# Tuning a nanobody against arabinogalactan endo-beta-1,4-galactanase

The target is arabinogalactan endo-beta-1,4-galactanase, an enzyme that cleaves galactan chains of plant cell walls.

Target sequence: MAVRAKKMGFRIMIDFHYSDSWADPGKQTKPSAWARYDFNGLMKAVYDYTYDVMSGLKANGITPEWVQVGNETNNGMLWEDGRATNSMRNFAWLVNCGHDAVKAVSPQTKVIVHLSNGYDNALYRWIFDGITANGARFDVIACRCILLLRTGRI

Starting nanobody (VHH): QVQLVESGGGLVQAGGSLRLSCAASESIYSISRMGWFRQAPGPEREFVATISILIGRTYYRNSVKGRFTISRDNAKNTVYLQMNNMKPEDTAVYYCAAGPPSREFREEEFDYWGQGTQVTVSS

Computed backbone of the complex, before any changes:
């Protein structure tokens, strides 16, 4: 009943894990289909997968209000290429691949960078400062307890 | 804000080749996509080609596919348009553009523009 739920104003969030298993702060395993890609191939895979999912939703009359590009990405995603301690640049660029795919299909959808823990201010600053310095594009950086918007300074 | 400067325009014989360059004033990694538009006499700039800066994916106007190639050199903050087998109908002012991600190739989707460079193809 997607048409009826849309008229009733239901809000939808899509959470991209970019993994064959549940992604969390200690486990960011690449999908097996992407395991042999070099970093450029990995970026294309993130973009194409995100674009295809978003396009499929749009074709069915569904535009999510929010999309998470990654899940609980306290130390990046799609390890080891996107492990933030190895390369904050690579993490930021993988975020941008997801972000740009979302915005290409649905420009009004808000893009979230998601962290698991809102109590860790040092983690939050490290990720926010790190990806911002590397050109990350996103609308919201959110923790389990706190949503932070990219419309202002933190 | 990013400034875009085109170069490489000029006069070329039909069947000939020309390469346009677009230099950005800042790192192009901060830009989602760049592209080329052209304007012959008339009210609108028409889409020619775009490239996604991070993933290198390209799109072309149908009438230039197989003849024109867009590419980027991220180290030089530069995007190129290689134009081969040129025809008189390719005569136009060519503009470099930069903008956000989109599925569309209309000029209003692009935020930054160069001043344009004239390309003339003689028959």
């Amino acid at each position: 009943m997607a048409v009826r739920a849309k008229k009733m104003g239901f809000r939808i969030m899509i959470d991209f894990h970019y993994s064959d298993s549940w992604a969390d702060p200690g486990k960011q395993t690449k999908p097996s289909a992407w395991a042999r890609y070099d970093f450029n191939g990995l970026m294309k895979a993130v973009y194409d997968y995100t674009y295809d999912v978003m396009s499929g939703l749009k074709a069915n009359g569904i535009t999510p209000e929010w999309v998470q590009v990654g899940n609980e990405t306290n130390n990046g995603m799609l390890w080891e290429d996107g492990r933030a301690t190895n390369s904050m640049r690579n993490f930021a660029w993988l975020v941008n691949c997801g972000h740009d795919a979302v915005k290409a299909v649905s420009p009004q959808t808000k893009v979230i960078v998601h962290l698991s823990n809102g109590y860790d201010n040092a983690l939050y600053r490290w990720i926010f400062d790190g990806i911002t310095a590397n050109g990350a594009r996103f609308d919201v950086i959110a923790c389990r307890c706190i949503l932070l918007l990219r419309t202002g300074r933190i | 804000q990013v400034q875009l400067v085109e170069s490489g325009g000029g006069l070329v014989q039909a069947g000939g080749s020309l390469r346009l360059s677009c230099a950005a004033s800042e790192s192009i990694y901060s830009i989602s996509r760049m592209g080329w538009f052209r304007q012959a006499p008339g009210p609108e700039r028409e889409f020619v080609a775009t490239i996604s800066i991070l993933i290198g994916r390209t799109y072309y106007r149908n009438s230039v596919k197989g003849r024109f190639t867009i590419s980027r050199d991220n180290a030089k903050n530069t995007v190129y348009l290689q134009m081969n087998n040129m025809k008189p109908e390719d005569t136009a002012v060519y503009y470099c553009a930069a903008g956000p991600p989109s599925r569309e190739f209309r000029e209003e989707e692009f935020d930054y523009w160069g001043q344009g460079t004239q390309v003339t193809v003689s028959s």

Residues are numbered sequentially along each chain, not by an antibody scheme. However plausible they seem, all structures and binding effects here are computed predictions, not measurements.

The starting design sits on a largely helical surface. In CDR1, Y29 rests against target W93, and S32 hydrogen-bonds to target D100. In CDR2, L54 meets target W93 and N96, I55 lies against target M43, K44 and Y47, and R57 forms a salt bridge with target D48. In CDR3, P101 contacts target D100, K103 and A104, while R103 lies along target Y51 and A104, near the like charge of target K58.

Each design is built on and compared with the current lead, the best sequence so far.

## 1. R103W

With R103W in CDR3, predicted affinity falls sharply. Tryptophan removes the charge near target K58 and still meets target A104, but loses target Y51. Binder I55 also parts from target M43. Arginine's flexible reach seems to outweigh any repulsion, and the starting design remains the current lead.

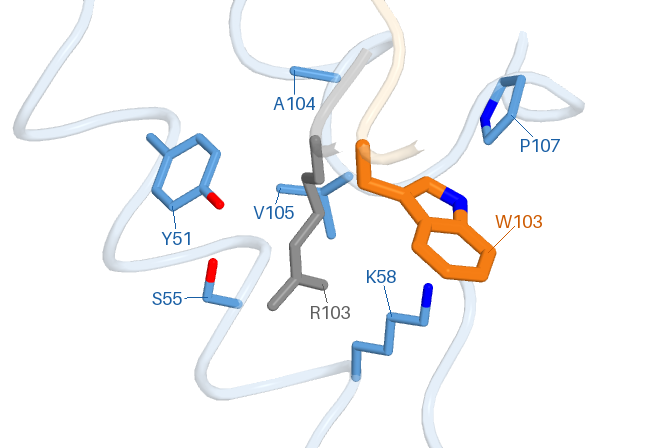
R103W near target Y51, K58 and A104, with the old side chain gray, the new one orange and target residues blue. Each close-up shows one of several predicted models, with close polar atoms joined by dashes; the description keeps to bonds found in a majority of the models.

## 2. R57K

The CDR2 substitution R57K ranks lower. Lysine keeps the salt bridge to target D48, so the contacts alone do not explain the drop. Arginine's broad guanidinium group may offer better pairing geometry than a single amine.

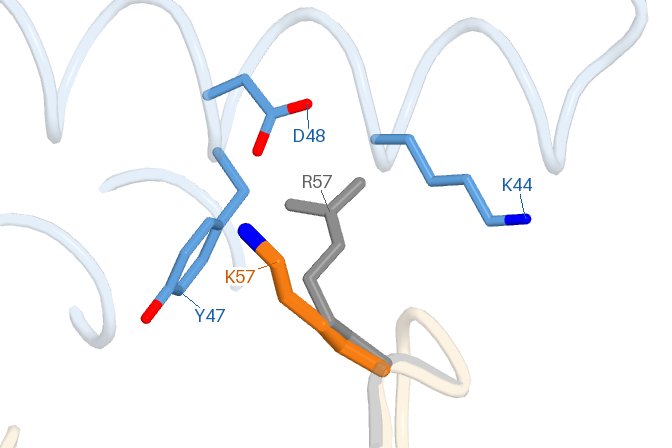
R57K beside target K44, Y47 and D48.

## 3. S32E

S32E, in CDR1, is predicted to destabilize the complex greatly. Serine hydrogen-bonds to target D100, whereas the glutamate design cannot be placed reliably, leaving its contacts unknown. A longer, negative side chain beside an aspartate plausibly brings both crowding and repulsion.

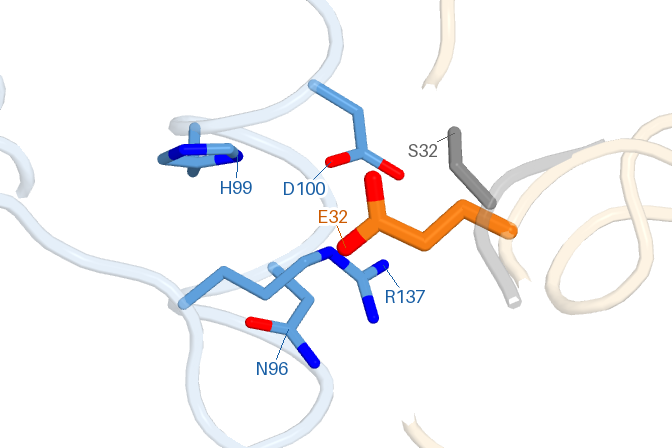
S32E laid onto the earlier design's pose, near target N96, D100 and R137.

## 4. Y29N

Y29N in CDR1 leaves predicted affinity about level. Asparagine rests against target W93 as tyrosine does, suggesting that this contact does not require an aromatic ring. The current lead keeps tyrosine.

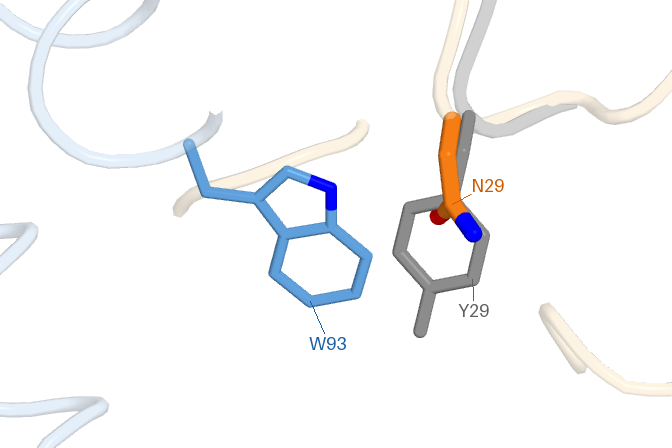
Y29N next to target W93.

## 5. Y29M

With Y29M, predicted affinity rises. Methionine preserves the contact with target W93, and binder S32 gains a hydrogen bond to target R137. A flexible, nonpolar side chain may fit the indole ring while letting CDR1 settle more favorably. This design becomes the current lead.

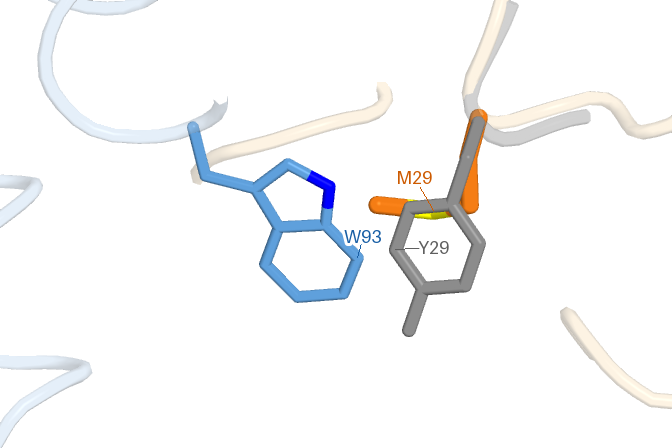
Y29M next to target W93.

## 6. I31T

The I31T design ranks about the same as the current lead and is not adopted. Isoleucine and threonine both only graze target R137, so this CDR1 side chain probably contributes little to the interface.

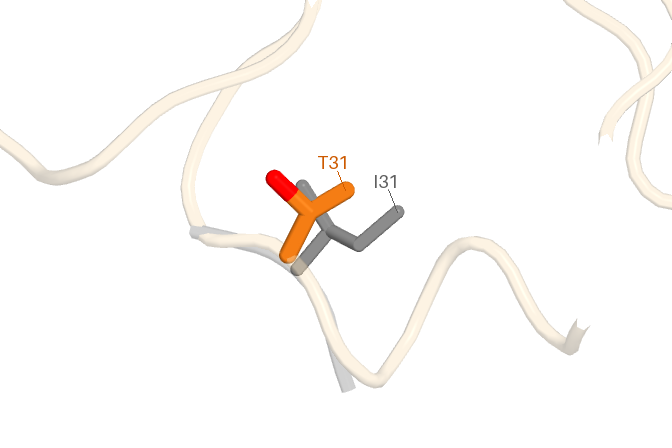
I31T, with no target residue close enough to be drawn.

## 7. R57V

R57V ranks far lower. The salt bridge to target D48 disappears, and valine makes only glancing contact with target K44. Short and uncharged, it apparently offers nothing to replace the ion pair.

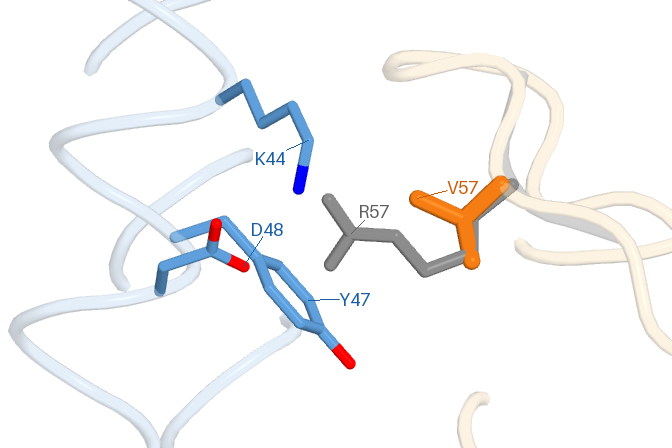
R57V with target K44, Y47 and D48.

## 8. S52H

S52H, in CDR2, is predicted to stabilize the complex. Serine has no lasting contact with the target, whereas histidine lies against target D100 and hydrogen-bonds to it. The imidazole ring seems to span a gap that serine cannot. S52H joins Y29M in the current lead.

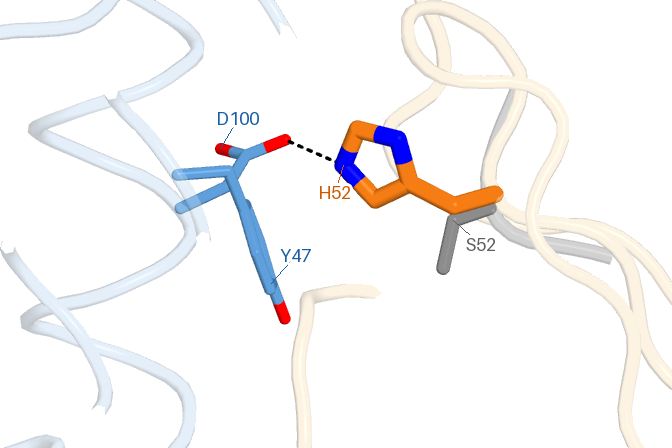
S52H near target Y47 and D100.

## 9. R57N

Predicted affinity falls with R57N. Asparagine trades the salt bridge with target D48 for a hydrogen bond to target K44. A neutral polar contact appears to be only partial compensation for the charged pair.

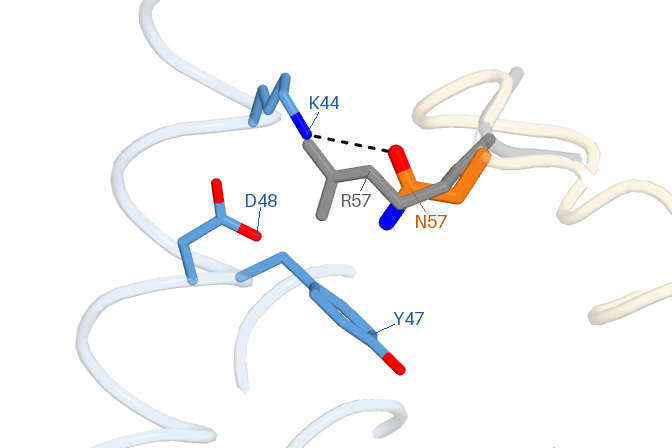
R57N alongside target K44, Y47 and D48.

## 10. R57I

The design carrying R57I ranks lower. Isoleucine leans against target Y47 instead of pairing with target D48. Elsewhere, binder P101 loses target A104, and binder R103 moves away from target K58. The new nonpolar contact seems not to repay the lost salt bridge, and R57 stays.

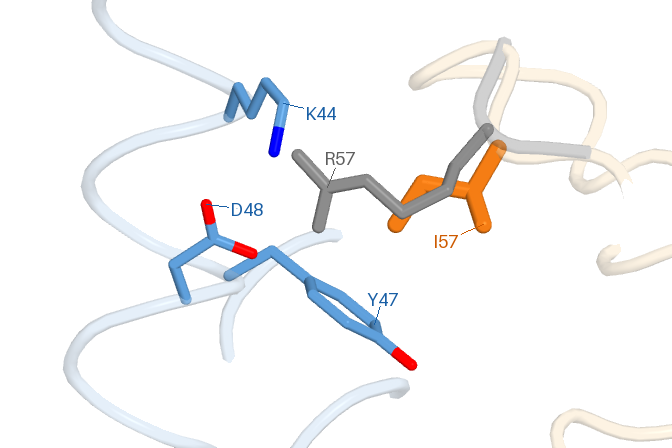
R57I among target K44, Y47 and D48.

## 11. S102I

In CDR3, S102I is predicted to destabilize the complex. Serine merely brushes target A104, while isoleucine reaches target P107. However, binder S32 loses its hydrogen bond to target D100, and binder P101 loses target A104. These losses may outweigh both the new contact and the departure of binder R103 from target K58.

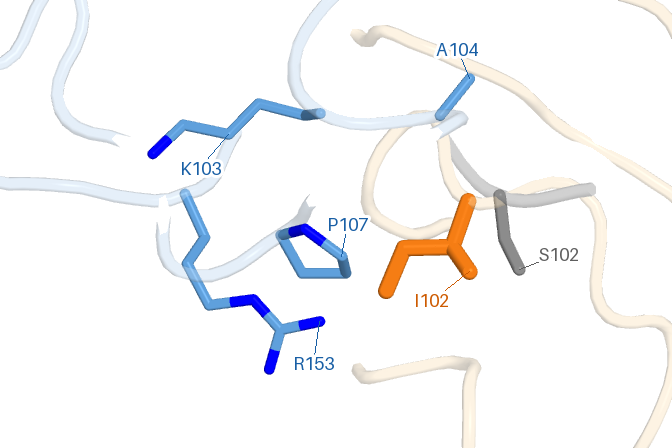
S102I near target K103, A104 and P107.

## 12. S102L

S102L ranks lower than the current lead. Leucine also reaches target P107, and binder R103 leaves target K58 and hydrogen-bonds to target Y47. Yet binder I55 loses target M43, and binder P101 again loses target A104. Bulk here seems to win a peripheral contact by disturbing established ones.

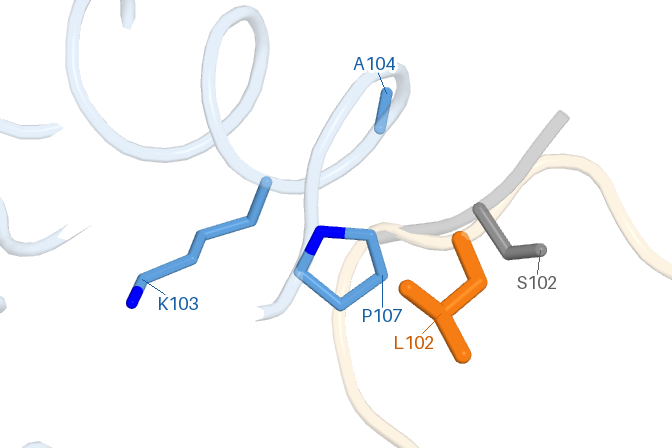
S102L beside target K103, A104 and P107.

## 13. P101E

Predicted affinity rises with P101E in CDR3. Glutamate keeps proline's contacts with target D100 and A104 and gives up target K103, but it lies against target Y47 and hydrogen-bonds to it. Binder R103 also bonds to that tyrosine and leaves target K58, while binder L54 gains target M43.

An acid near target D100 might look unfavorable, but the bonds to the tyrosine probably compensate, and removing proline may free the loop to adjust. P101E is carried forward with Y29M/S52H.

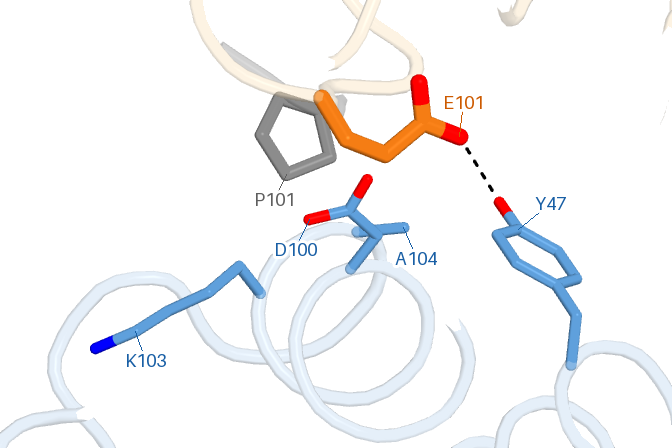
P101E with target Y47, D100, K103 and A104.

## 14. H52Y

H52Y is predicted to destabilize the complex severely. Tyrosine retains a hydrogen bond to target D100 and presses against both that residue and target Y47. Meanwhile, binder L54 loses target M43, binder E101 loses target A104, and binder R103 loses a hydrogen bond it makes to target Y51 in the current lead. The larger ring may wedge its neighbors out of position.

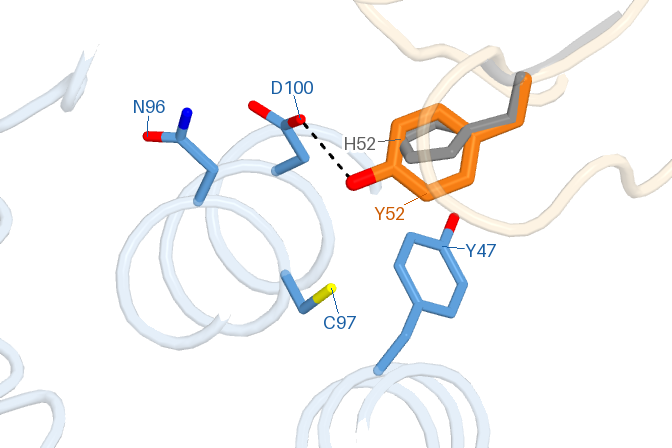
H52Y near target Y47, N96, C97 and D100.

## 15. S102G

With S102G, predicted affinity is essentially unchanged. Glycine, like serine, only skims target A104, so the hydroxyl appears dispensable. The current lead retains serine.

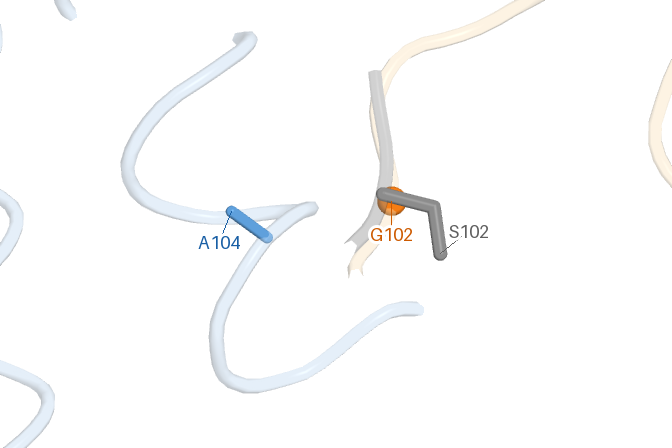
S102G next to target A104.

## 16. R103S

R103S makes predicted affinity fall. In the current lead, arginine hydrogen-bonds to target Y47 and Y51 and lies along the latter, whereas serine scarcely reaches target K103 and A104. Packing against target Y47 also passes from binder E101 to binder R57. Serine is probably too short to engage the two tyrosines.

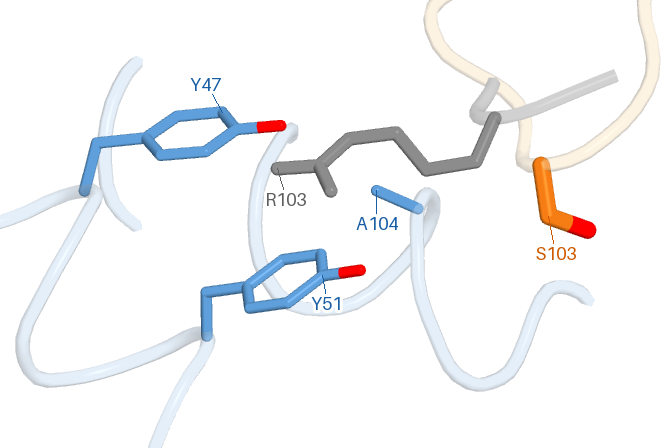
R103S with target Y47, Y51 and A104.

## 17. H52N

The H52N design ranks far lower. Asparagine loses the hydrogen bond to target D100, making only faint contact with it and with target Y47. Binder L54 also loses target M43 and C97. Together with the tyrosine result, this suggests that the site is particular about size and shape as well as polarity.

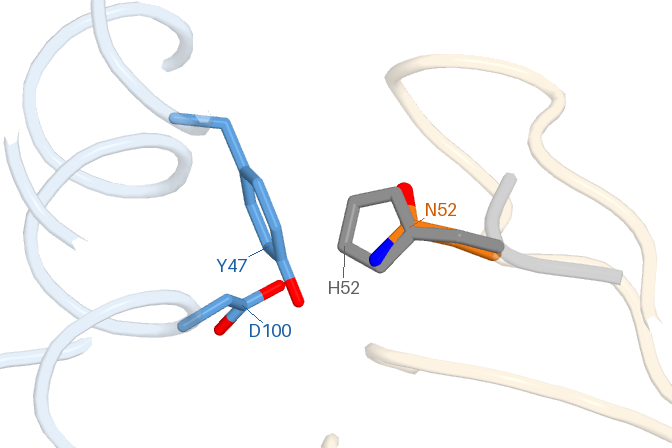
H52N beside target Y47 and D100.

## The final design

The best design overall carries Y29M/S52H/P101E. It ranks far higher than the start, and its interface is predicted with confidence.

Final sequence: QVQLVESGGGLVQAGGSLRLSCAASESIMSISRMGWFRQAPGPEREFVATIHILIGRTYYRNSVKGRFTISRDNAKNTVYLQMNNMKPEDTAVYYCAAGPESREFREEEFDYWGQGTQVTVSS

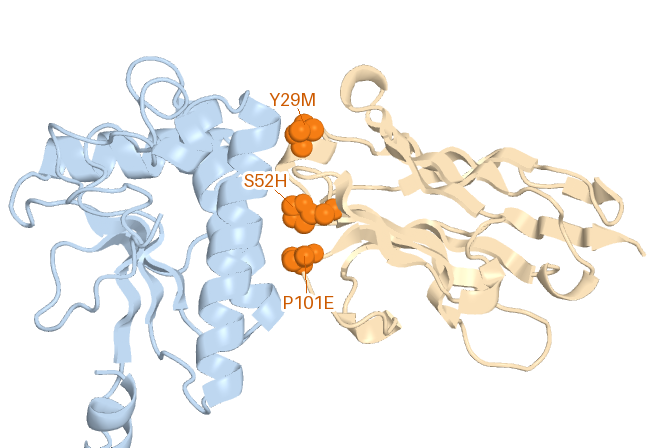
The whole final complex, with the target pale blue, the binder pale orange and the Y29M/S52H/P101E side chains as orange spheres.

## What this target wants from a binder

The predictions favor well-matched partners for two target acids. Target D100 takes hydrogen bonds from binder S32 and H52, with histidine preferred over serine, asparagine and tyrosine at position 52. Target D48 pairs best with arginine at binder position 57, where even lysine falls short.

Nonpolar contacts support these polar ones. In the models, binder L54 and I55 cover the patch around target M43, Y47 and W93, though neither is varied here. Methionine is the favored residue at binder position 29, against target W93, while binder S32 and the backbone of S30 hydrogen-bond to target R137. In CDR3, long polar side chains are favored: binder E101 engages target Y47, and binder R103 engages target Y47 and Y51.

The predictions argue against glutamate at binder position 32, bulky aliphatic residues at 102, and replacing either interface arginine. Threonine at binder position 31 and glycine at 102 are tolerated without benefit. Overall, they favor substitutions that add a contact while leaving the rest of the interface seated.